# Nanobody substitutions against a Streptomyces family I36 peptidase inhibitor

The starting design was a 122-residue nanobody modelled against a Streptomyces peptidase inhibitor of family I36, possibly one domain of that protein. All structures and outcomes were computed rather than measured, each effect coming from a comparison of predicted interfaces.

Target sequence: MSSWTKRAATTVSGMALVAGSLLAGAPSAQAAGACASDALCIYDGSSFTGKKISSRSTNSCFSTSSYDFDWIASYKNNLPVKAIVWVPHDKYPWFREARTFPAGGFSSRIGVDGLGGEYYDQVCMGNAKPWG

Starting design: QVQLQESGGGLVQAGGSLRLSCAASGSTFSISPMGWYRQAPGKEREFVATIGRHGTAKYADSVKGRFTISRDNAKNTVYLQMNSLKPEDTAVYYCAVRRPYSYYYNEESYYWGQGTQVTVSS

This is the structural model for those sequences.
């Protein structure tokens, strides 16, 4: 049997799964890889390696601790909006901005120790705030 | 309150090995990165290595491939295995854990141990 039937089946399944898995809002954790052209991707290794969290949301926040994610070492922001890493602060409103990931921006090495590694650290896309 | 107790420093010949330990108390250590910094005489304190609660490690370029950081969350202890030591590694080594609710990027953002001396002779 030729490999044509496997390639055809793989192509159809891959296209269907890609379409079904591109729902907006919720971030997902997965192995390192390419960043979708409409997503924010953050990585726990430099040069876009290690664990990856991706999100297509433009107006929500997520916590890296919900994904067994120790810190942000590199990123690609293919969203049309910025993303901000917020960290706890001891004055109202209890969070401060630690790093901005501009729309269309990327870095293979963030160079900031422990960014996004604290339990309450949040990544917020667009104008979303960690306090709502 | 957080208390850090370093141990394992000493005098070693170039090319030798040492293993540093840092035992920690307090609930912050179960969820925060722990790490090592060092300070040579007359120099600013510099980053050496950090490890997240899930085991992800990060190293200064000067120690990659020679030093290995690890942690035992059940014992609230972080370790630094230092191999292929060079005279340039001579410093006081400090254990550090990030303080909750503080500024992210300065020394006030961390709890610090008292340090352990590492001396590498040529």
């Amino acid at each position: 049997m030729s490999s044509w039937t496997k390639r055809a089946a793989t192509t159809v399944s891959g296209m269907a799964l890609v379409a079904g898995s591109l729902l907006a809002g919720a971030p997902s954790a997965q192995a390192a890889g390419a960043c979708a052209s409409d997503a924010l991707c953050i990585y726990d290794g430099s040069s876009f390696t290690g664990k990856k969290i991706s999100s297509r949301s433009t107006n929500s926040c997520f916590s890296t601790s919900s994904y067994d994610f120790d810190w942000i070492a590199s990123y690609k922001n293919n969203l049309p909006v910025k993303a901000i890493v917020w960290v706890p602060h001891d004055k109202y409103p209890w969070f401060r901005e630690a790093r901005t990931f501009p729309a269309g921006g990327f870095s293979s090495r963030i160079g900031v120790d422990g960014l996004g590694g604290e339990y309450y650290d949040q990544v917020c896309m667009g104008n979303a705030k960690p306090w709502g | 309150q957080v208390q850090l107790q370093e141990s394992g420093g000493g005098l070693v010949q170039a090319g030798g090995s040492l293993r540093l330990s840092c035992a920690a108390s307090g609930s912050t250590f179960s969820i925060s990165p722990m790490g090592w910094y060092r300070q040579a005489p007359g120099k600013e304190r510099e980053f050496v290595a950090t490890i997240g609660r899930h085991g992800t490690a990060k190293y200064a370029d000067s120690v990659k491939g020679r030093f290995t950081i690890s942690r035992d969350n059940a014992k609230n202890t972080v370790y630094l295995q230092m191999n292929s030591l060079k005279p340039e590694d001579t410093a006081v080594y400090y254990c550090a854990v990030r303080r909750p609710y503080s500024y992210y990027y300065n020394e006030e953002s961390y709890y610090w141990g008292q340090g352990t001396q590492v001396t590498v002779s040529s």

Numbering runs sequentially along each chain rather than following an antibody scheme. The binder's CDR2 lay against target Asp68, Asp70 and Trp71, with residues 53 to 56 hydrogen-bonding to Asp70. In CDR3, Tyr101, Tyr103 and Tyr105 rested on target Pro88, His89 and Val112, respectively. From the framework, Tyr37 hydrogen-bonded to target Asp113, and Asp61 formed a salt bridge with target Arg109. Each round modified the running best and was compared with it.

## Round 1: Tyr110 to Asn

Replacing Tyr110 with Asn in CDR3 left predicted binding unchanged. The tyrosine had only grazed target Asp113, and the asparagine made no stable contact. Binder Tyr103 gained a hydrogen bond to the backbone of target Asp90, without evident benefit. The starting design was retained.

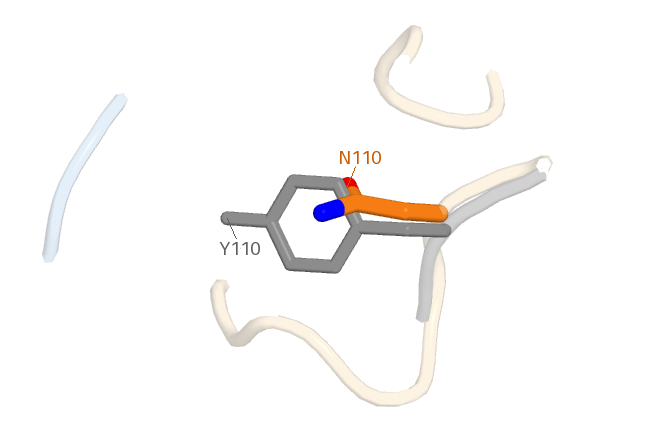
Tyr110 to Asn, with the old binder overlaid on the new pose, the old side chain gray and the new one orange; target residues, blue in other close-ups, are too distant to be drawn. Here and below, any dashes link polar atoms that lie close in one sampled model; some don't hold up in repeat predictions, and the text doesn't count them.

## Round 2: Tyr104 to His

Changing Tyr104 to His in CDR3 gave a similar rank. The pose shifted, but both rings merely brushed target Arg96, suggesting a peripheral position. The substitution was not kept.

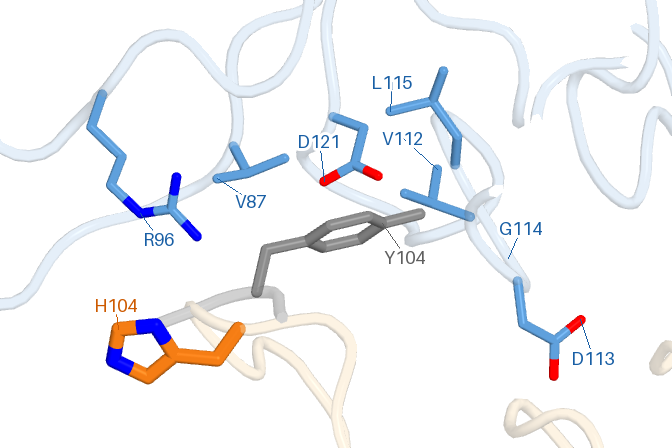
Tyr104 to His, with target residues including Val87, Arg96 and Val112.

## Round 3: Thr56 to His

Substituting His for Thr56 in CDR2 was predicted to weaken binding greatly. Threonine had hydrogen-bonded to target Asp70 through both backbone and side chain, and packed against Asp70 and Trp71. The variant could not be placed reliably. A bulky imidazole probably could not reproduce the fit of the small hydroxyl-bearing side chain, and Thr56 stayed.

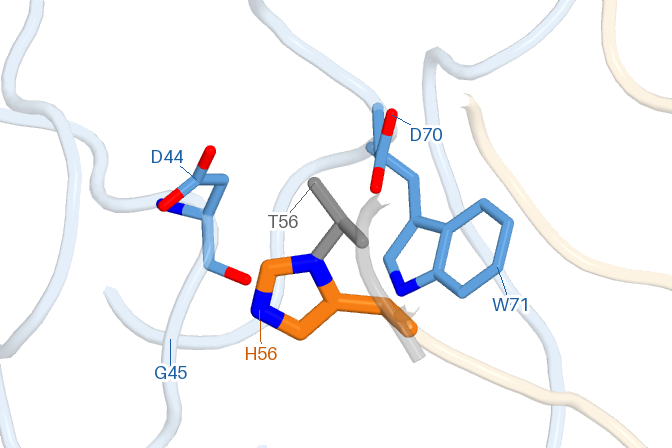
Thr56 to His, near target Asp44, Asp70 and Trp71.

## Round 4: Gly52 to Glu

With Gly52 changed to Glu in CDR2, the design ranked far lower. Glycine had lightly touched target Asp70 and Trp71, whereas the variant had no dependable pose. Glutamate may have crowded the loop or been repelled by Asp70. Gly52 was retained.

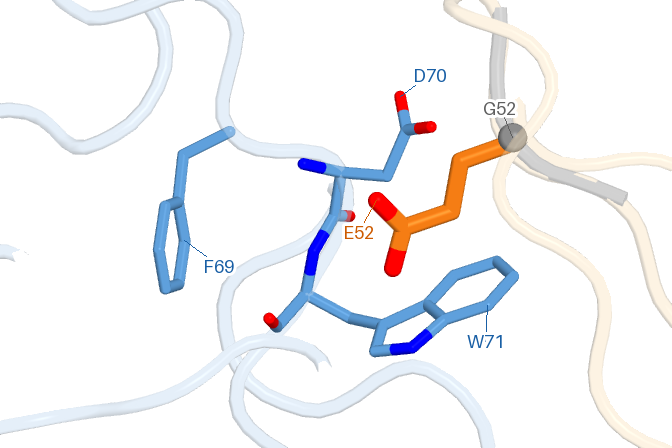
Gly52 to Glu, overlaid on the earlier pose beside target Phe69, Asp70 and Trp71.

## Round 5: Arg53 to Tyr, Ala57 to Thr

Two CDR2 substitutions, Arg53 to Tyr and Ala57 to Thr, together improved predicted binding. Position 53 kept its backbone hydrogen bond to target Asp70, and position 57 still only skimmed target Trp71. The pose shifted, and binder Ser102 gained a backbone hydrogen bond to target Arg96. The local contacts did not explain the gain, and neither substitution could be credited alone. This variant became the running best.

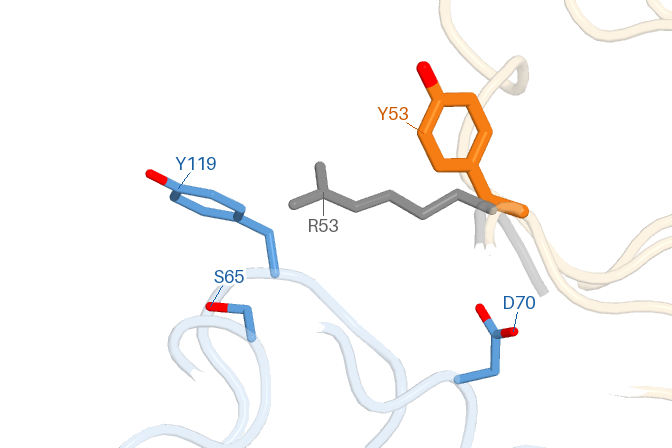
Arg53 to Tyr, with target Ser65, Asp70 and Tyr119.

## Round 6: Ser32 to Gly, His54 to Arg, Tyr104 to Thr

Combining Ser32 to Gly in CDR1, His54 to Arg in CDR2 and Tyr104 to Thr in CDR3 was predicted to strengthen binding. Arg54 preserved the histidine's packing on target Asp68 and Asp70 and its backbone bond to Asp70. It added salt bridges to both aspartates and a hydrogen bond to the target Phe69 backbone.

Position 32 had no stable contact before or after, and position 104 lost its faint touch on target Arg96. Binder Tyr103 gained packing on target Val87, while the Ser102 bond disappeared. A long, positive side chain plausibly suited the acidic patch, although this round did not isolate it. All three substitutions were carried forward.

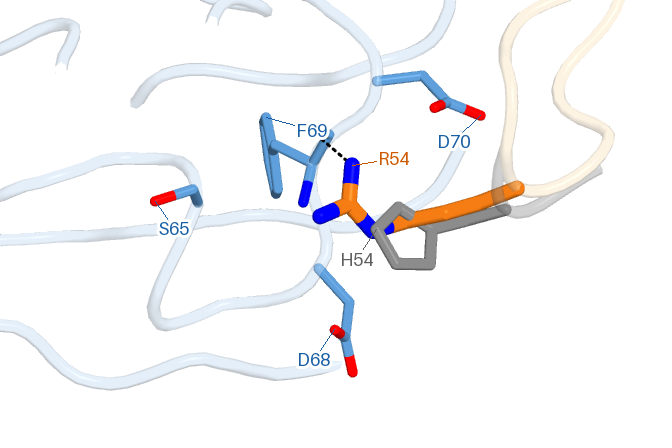
His54 to Arg, with target Ser65, Asp68, Phe69 and Asp70.

## Round 7: Tyr101 to Gln

Predicted binding was reduced when Tyr101 in CDR3 became Gln. The ring had packed on target Pro88, whereas glutamine only grazed target Glu118. In the shifted pose, binder Tyr103 reached Pro88 and Tyr110 packed on target Asp113, but Lys58 lost a salt bridge to Asp113 and Tyr105 left target Val112. Aromatic rings stack well on proline, which a flexible amide probably could not match. Tyr101 stayed.

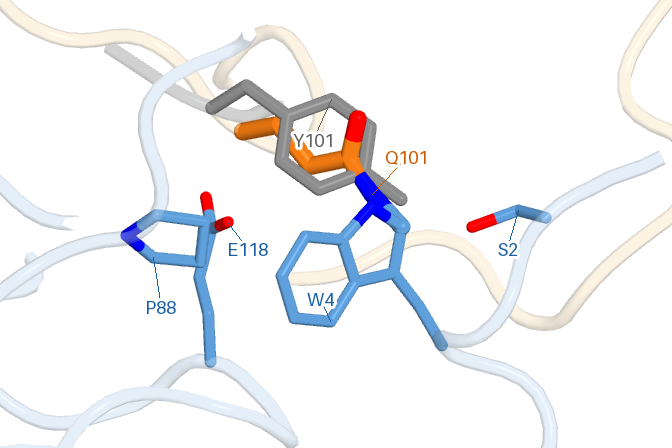
Tyr101 to Gln, with target Ser2, Trp4, Pro88 and Glu118.

## Round 8: Tyr103 to Phe

Exchanging Tyr103 for Phe in CDR3 made no appreciable difference to predicted binding. Both rings packed on target Val87, His89 and Arg96, so the hydroxyl appeared dispensable. Binder Pro33 gained contact with target Gly114. The running best stood.

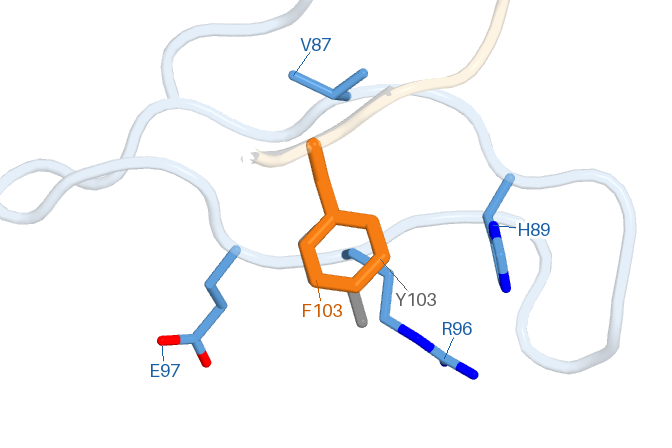
Tyr103 to Phe, with target Val87, His89, Arg96 and Glu97.

## Round 9: Arg54 to Asn

The CDR2 substitution Arg54 to Asn was expected to hurt binding. Asparagine still packed on target Asp68 and Asp70 and hydrogen-bonded to both, but the salt bridges and the bond to the Phe69 backbone were gone. This single change suggested that arginine's charge and reach mattered beyond neutral hydrogen bonding. Arg54 was kept.

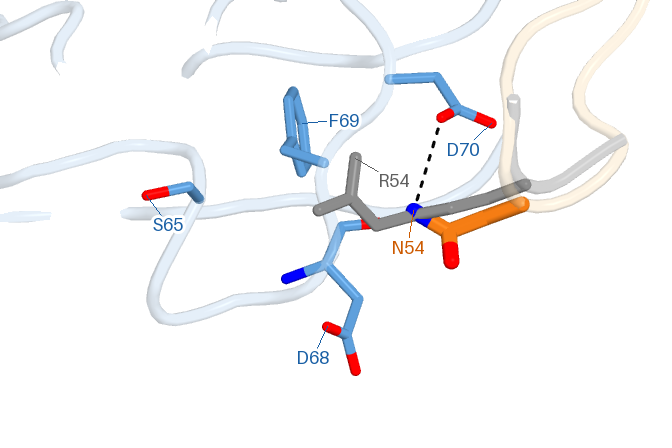
Arg54 to Asn, with target Ser65, Asp68, Phe69 and Asp70.

## Round 10: Tyr101 to Ile

Placing Ile at Tyr101 in CDR3 lowered the design's rank. Packing on target Pro88 gave way to glancing contacts with Val87, Pro88, Arg96 and Glu118. The pose moved: binder Arg98 and Tyr110 gained hydrogen bonds to target Asp113, but Tyr103 came off target His89 and Arg96. Hydrophobicity alone apparently could not replace the tyrosine, which was retained.

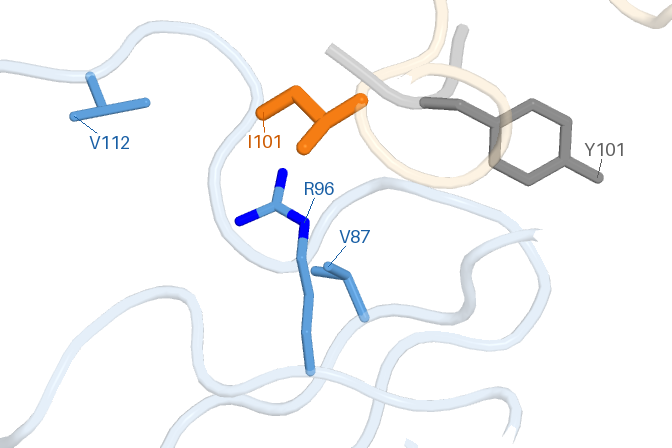
Tyr101 to Ile, with the old binder overlaid on the new pose near target Val87, Arg96 and Val112.

## Round 11: Arg54 to Thr, Tyr101 to Phe, Tyr105 to Leu

Arg54 to Thr in CDR2, with Tyr101 to Phe and Tyr105 to Leu in CDR3, sharply reduced predicted binding. Thr54 kept packing on target Asp68 and Asp70 and hydrogen-bonded to Asp70, but formed no salt bridges. Phe101 held target Pro88 and added Tyr120. Leu105 packed only on target Val112, where tyrosine had also covered Asp113 and Leu115.

The pose shifted, and binder Tyr103 left target His89. Lost charge and lost packing may both have contributed, but their effects could not be separated. The set was discarded.

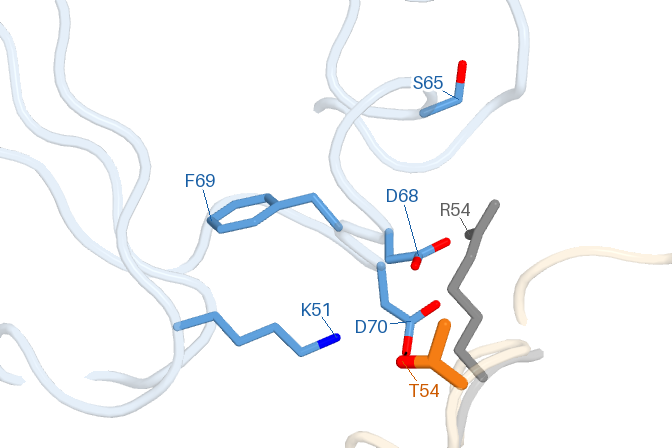
Arg54 to Thr, with target Lys51, Ser65, Asp68, Phe69 and Asp70.

## Round 12: Arg99 to Gln, Pro100 to Arg, Tyr101 to Phe

The adjacent CDR3 substitutions Arg99 to Gln, Pro100 to Arg and Tyr101 to Phe were predicted to weaken binding. Positions 99 and 100 still only brushed target Glu118. Phe101 moved from target Pro88 to Tyr119 and Tyr120, making a backbone hydrogen bond to Glu118.

In the altered pose, binder Tyr103 traded target Val87 and Arg96 for Pro88 and Asp90, Tyr105 reached target Val87, and Pro33 left target Trp71. Removing a proline may have loosened the loop, though no substitution was isolated. None was kept.

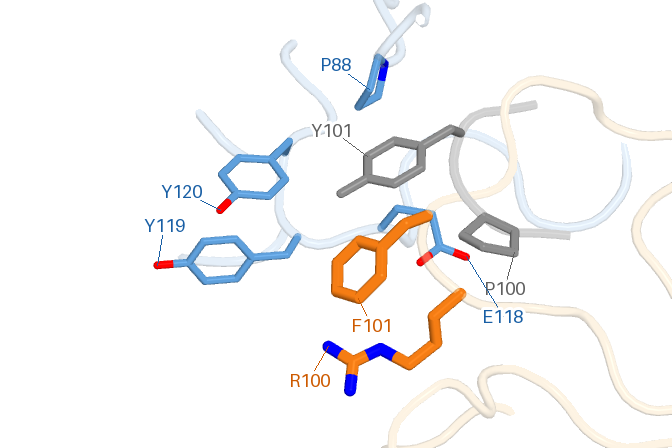
Tyr101 to Phe and Pro100 to Arg, with target Pro88, Glu118, Tyr119 and Tyr120.

## Round 13: Thr57 to Gly

The variant carrying Thr57 to Gly in CDR2 ranked lower. Both residues made only slight contact with target Trp71, so the contacts offered no explanation. Glycine may have made the loop too flexible. Thr57 remained.

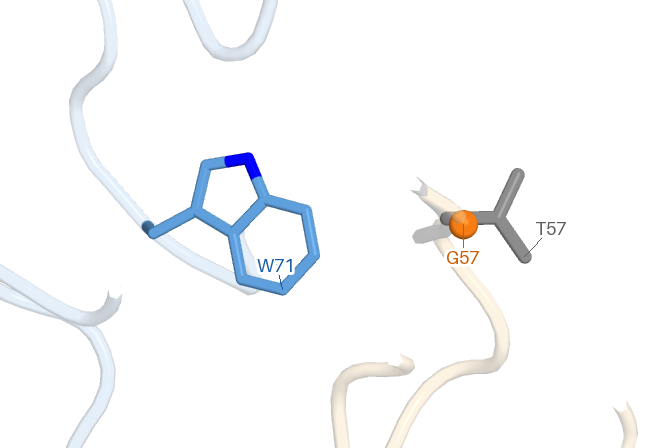
Thr57 to Gly, with the old binder overlaid on the new pose beside target Trp71.

## Round 14: Lys58 to Ala

Shortening Lys58 to Ala in CDR2 greatly improved predicted binding. A salt bridge to target Asp113 was replaced by packing on target Val112. In CDR1, Ile31 gained packing on target Tyr119, and Pro33 on Asp113 and Gly114. Binder Arg54 lost its salt bridge to target Asp68, and Tyr105 left Val112.

A small nonpolar side chain probably allowed a closer fit that outweighed the lost charge pairs. This variant became the running best.

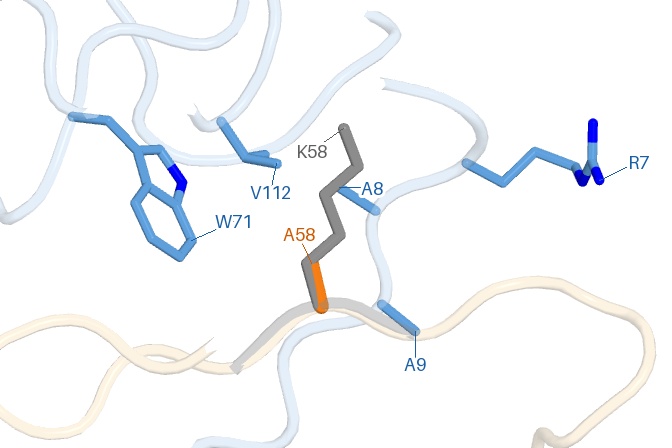
Lys58 to Ala, with the old binder overlaid on the new pose and target residues including Arg7, Trp71 and Val112.

## Round 15: Tyr103 to Trp

Predicted binding held steady when Tyr103 in CDR3 was enlarged to Trp. The indole packed on target His89 and Arg96 as tyrosine had, suggesting room for a larger ring but no reward for it. Tyr103 stayed.

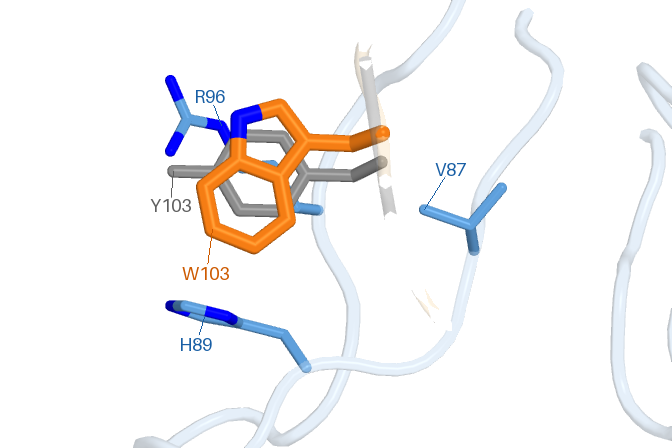
Tyr103 to Trp, with target Val87, His89 and Arg96.

## Round 16: Tyr53 to Phe, Arg54 to Asn, Tyr101 to Trp

Together, Tyr53 to Phe and Arg54 to Asn in CDR2 and Tyr101 to Trp in CDR3 were expected to hurt binding severely. Previously, Tyr53 had bonded to target Asp70 through its backbone, and Tyr101 had rested on target Pro88. Arg54 had packed on target Ser65 and Asp68 to Asp70, paired with Asp70, and hydrogen-bonded to the Phe69 and Gly117 backbones.

The variant's placement was too uncertain to assign new contacts. Asn54 probably contributed, given round 9, but the other effects were unresolved. The running best was unchanged.

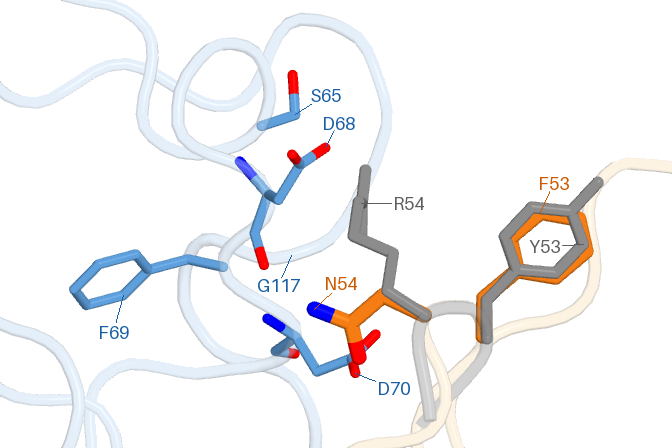
Arg54 to Asn and Tyr53 to Phe, overlaid on the earlier pose with target Ser65, Asp68, Phe69, Asp70 and Gly117.

## Round 17: Gly32 to Leu, Arg54 to Leu, Tyr59 to Phe

A design with Gly32 to Leu in CDR1, plus Arg54 to Leu and Tyr59 to Phe in CDR2, ranked far lower. Leu54 kept packing on target Asp68 and Asp70 and the backbone bond to Asp70, but lost the salt bridge and the bonds to Phe69 and Gly117. Position 32 lost a faint contact with target Glu118, and position 59 gained one with target Arg109.

The shifted pose paired binder Asp61 with Arg109 but brought the like-charged Lys64 close to it. Binder Tyr101 reached target Tyr120, while Tyr103 and Tyr110 lost packing on target Arg96 and Asp113, respectively. Leucine probably suited the acidic patch poorly, although it was not tested alone. The set was rejected.

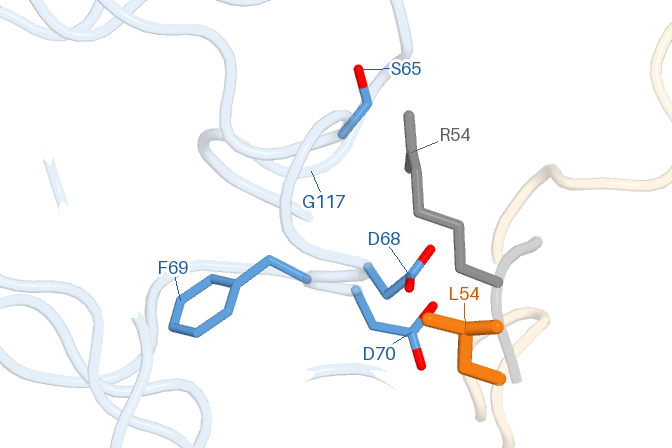
Arg54 to Leu, with target Ser65, Asp68, Phe69, Asp70 and Gly117.

## The best design

The round 14 design was the best overall, ranking far above the start with a confidently predicted interface. It carried Ser32 to Gly, Arg53 to Tyr, His54 to Arg, Ala57 to Thr, Lys58 to Ala and Tyr104 to Thr.

Final sequence: QVQLQESGGGLVQAGGSLRLSCAASGSTFSIGPMGWYRQAPGKEREFVATIGYRGTTAYADSVKGRFTISRDNAKNTVYLQMNSLKPEDTAVYYCAVRRPYSYTYNEESYYWGQGTQVTVSS

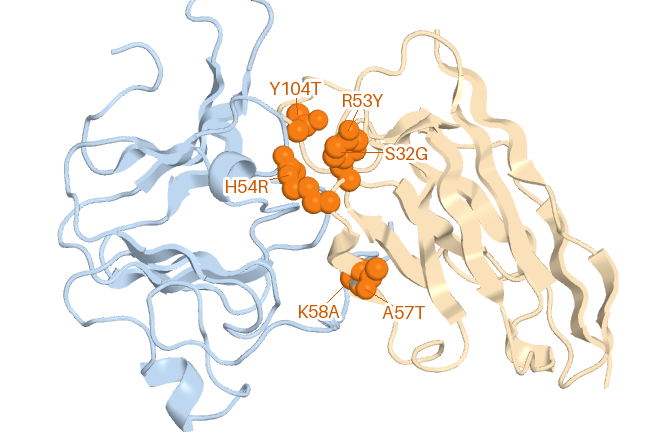
The final complex, with the target pale blue, the binder pale orange and side chains that differ from the start as orange spheres.

## What the target wants from a binder

The predictions favored a CDR2 fitted closely around target Asp70 and Trp71, with binder residues 53 to 56 supplying backbone hydrogen bonds. This meant glycine at 52, threonine at 56 and a long, positive arginine at 54. At 58, alanine against target Val112 was preferred to lysine, despite the latter's salt bridge.

In CDR3, they favored tyrosine at 101 on target Pro88, while Tyr, Phe and Trp served similarly at 103 against target His89 and Arg96. Binder Tyr105, Tyr110 and Arg98 also gathered around target Asp113, and CDR1 reached target Glu118 and Tyr119, although their individual contributions to the final interface were not established.

The predictions argued against glutamate at 52, histidine at 56, glycine at 57, shorter neutral replacements for Arg54, and nonaromatic residues at 101.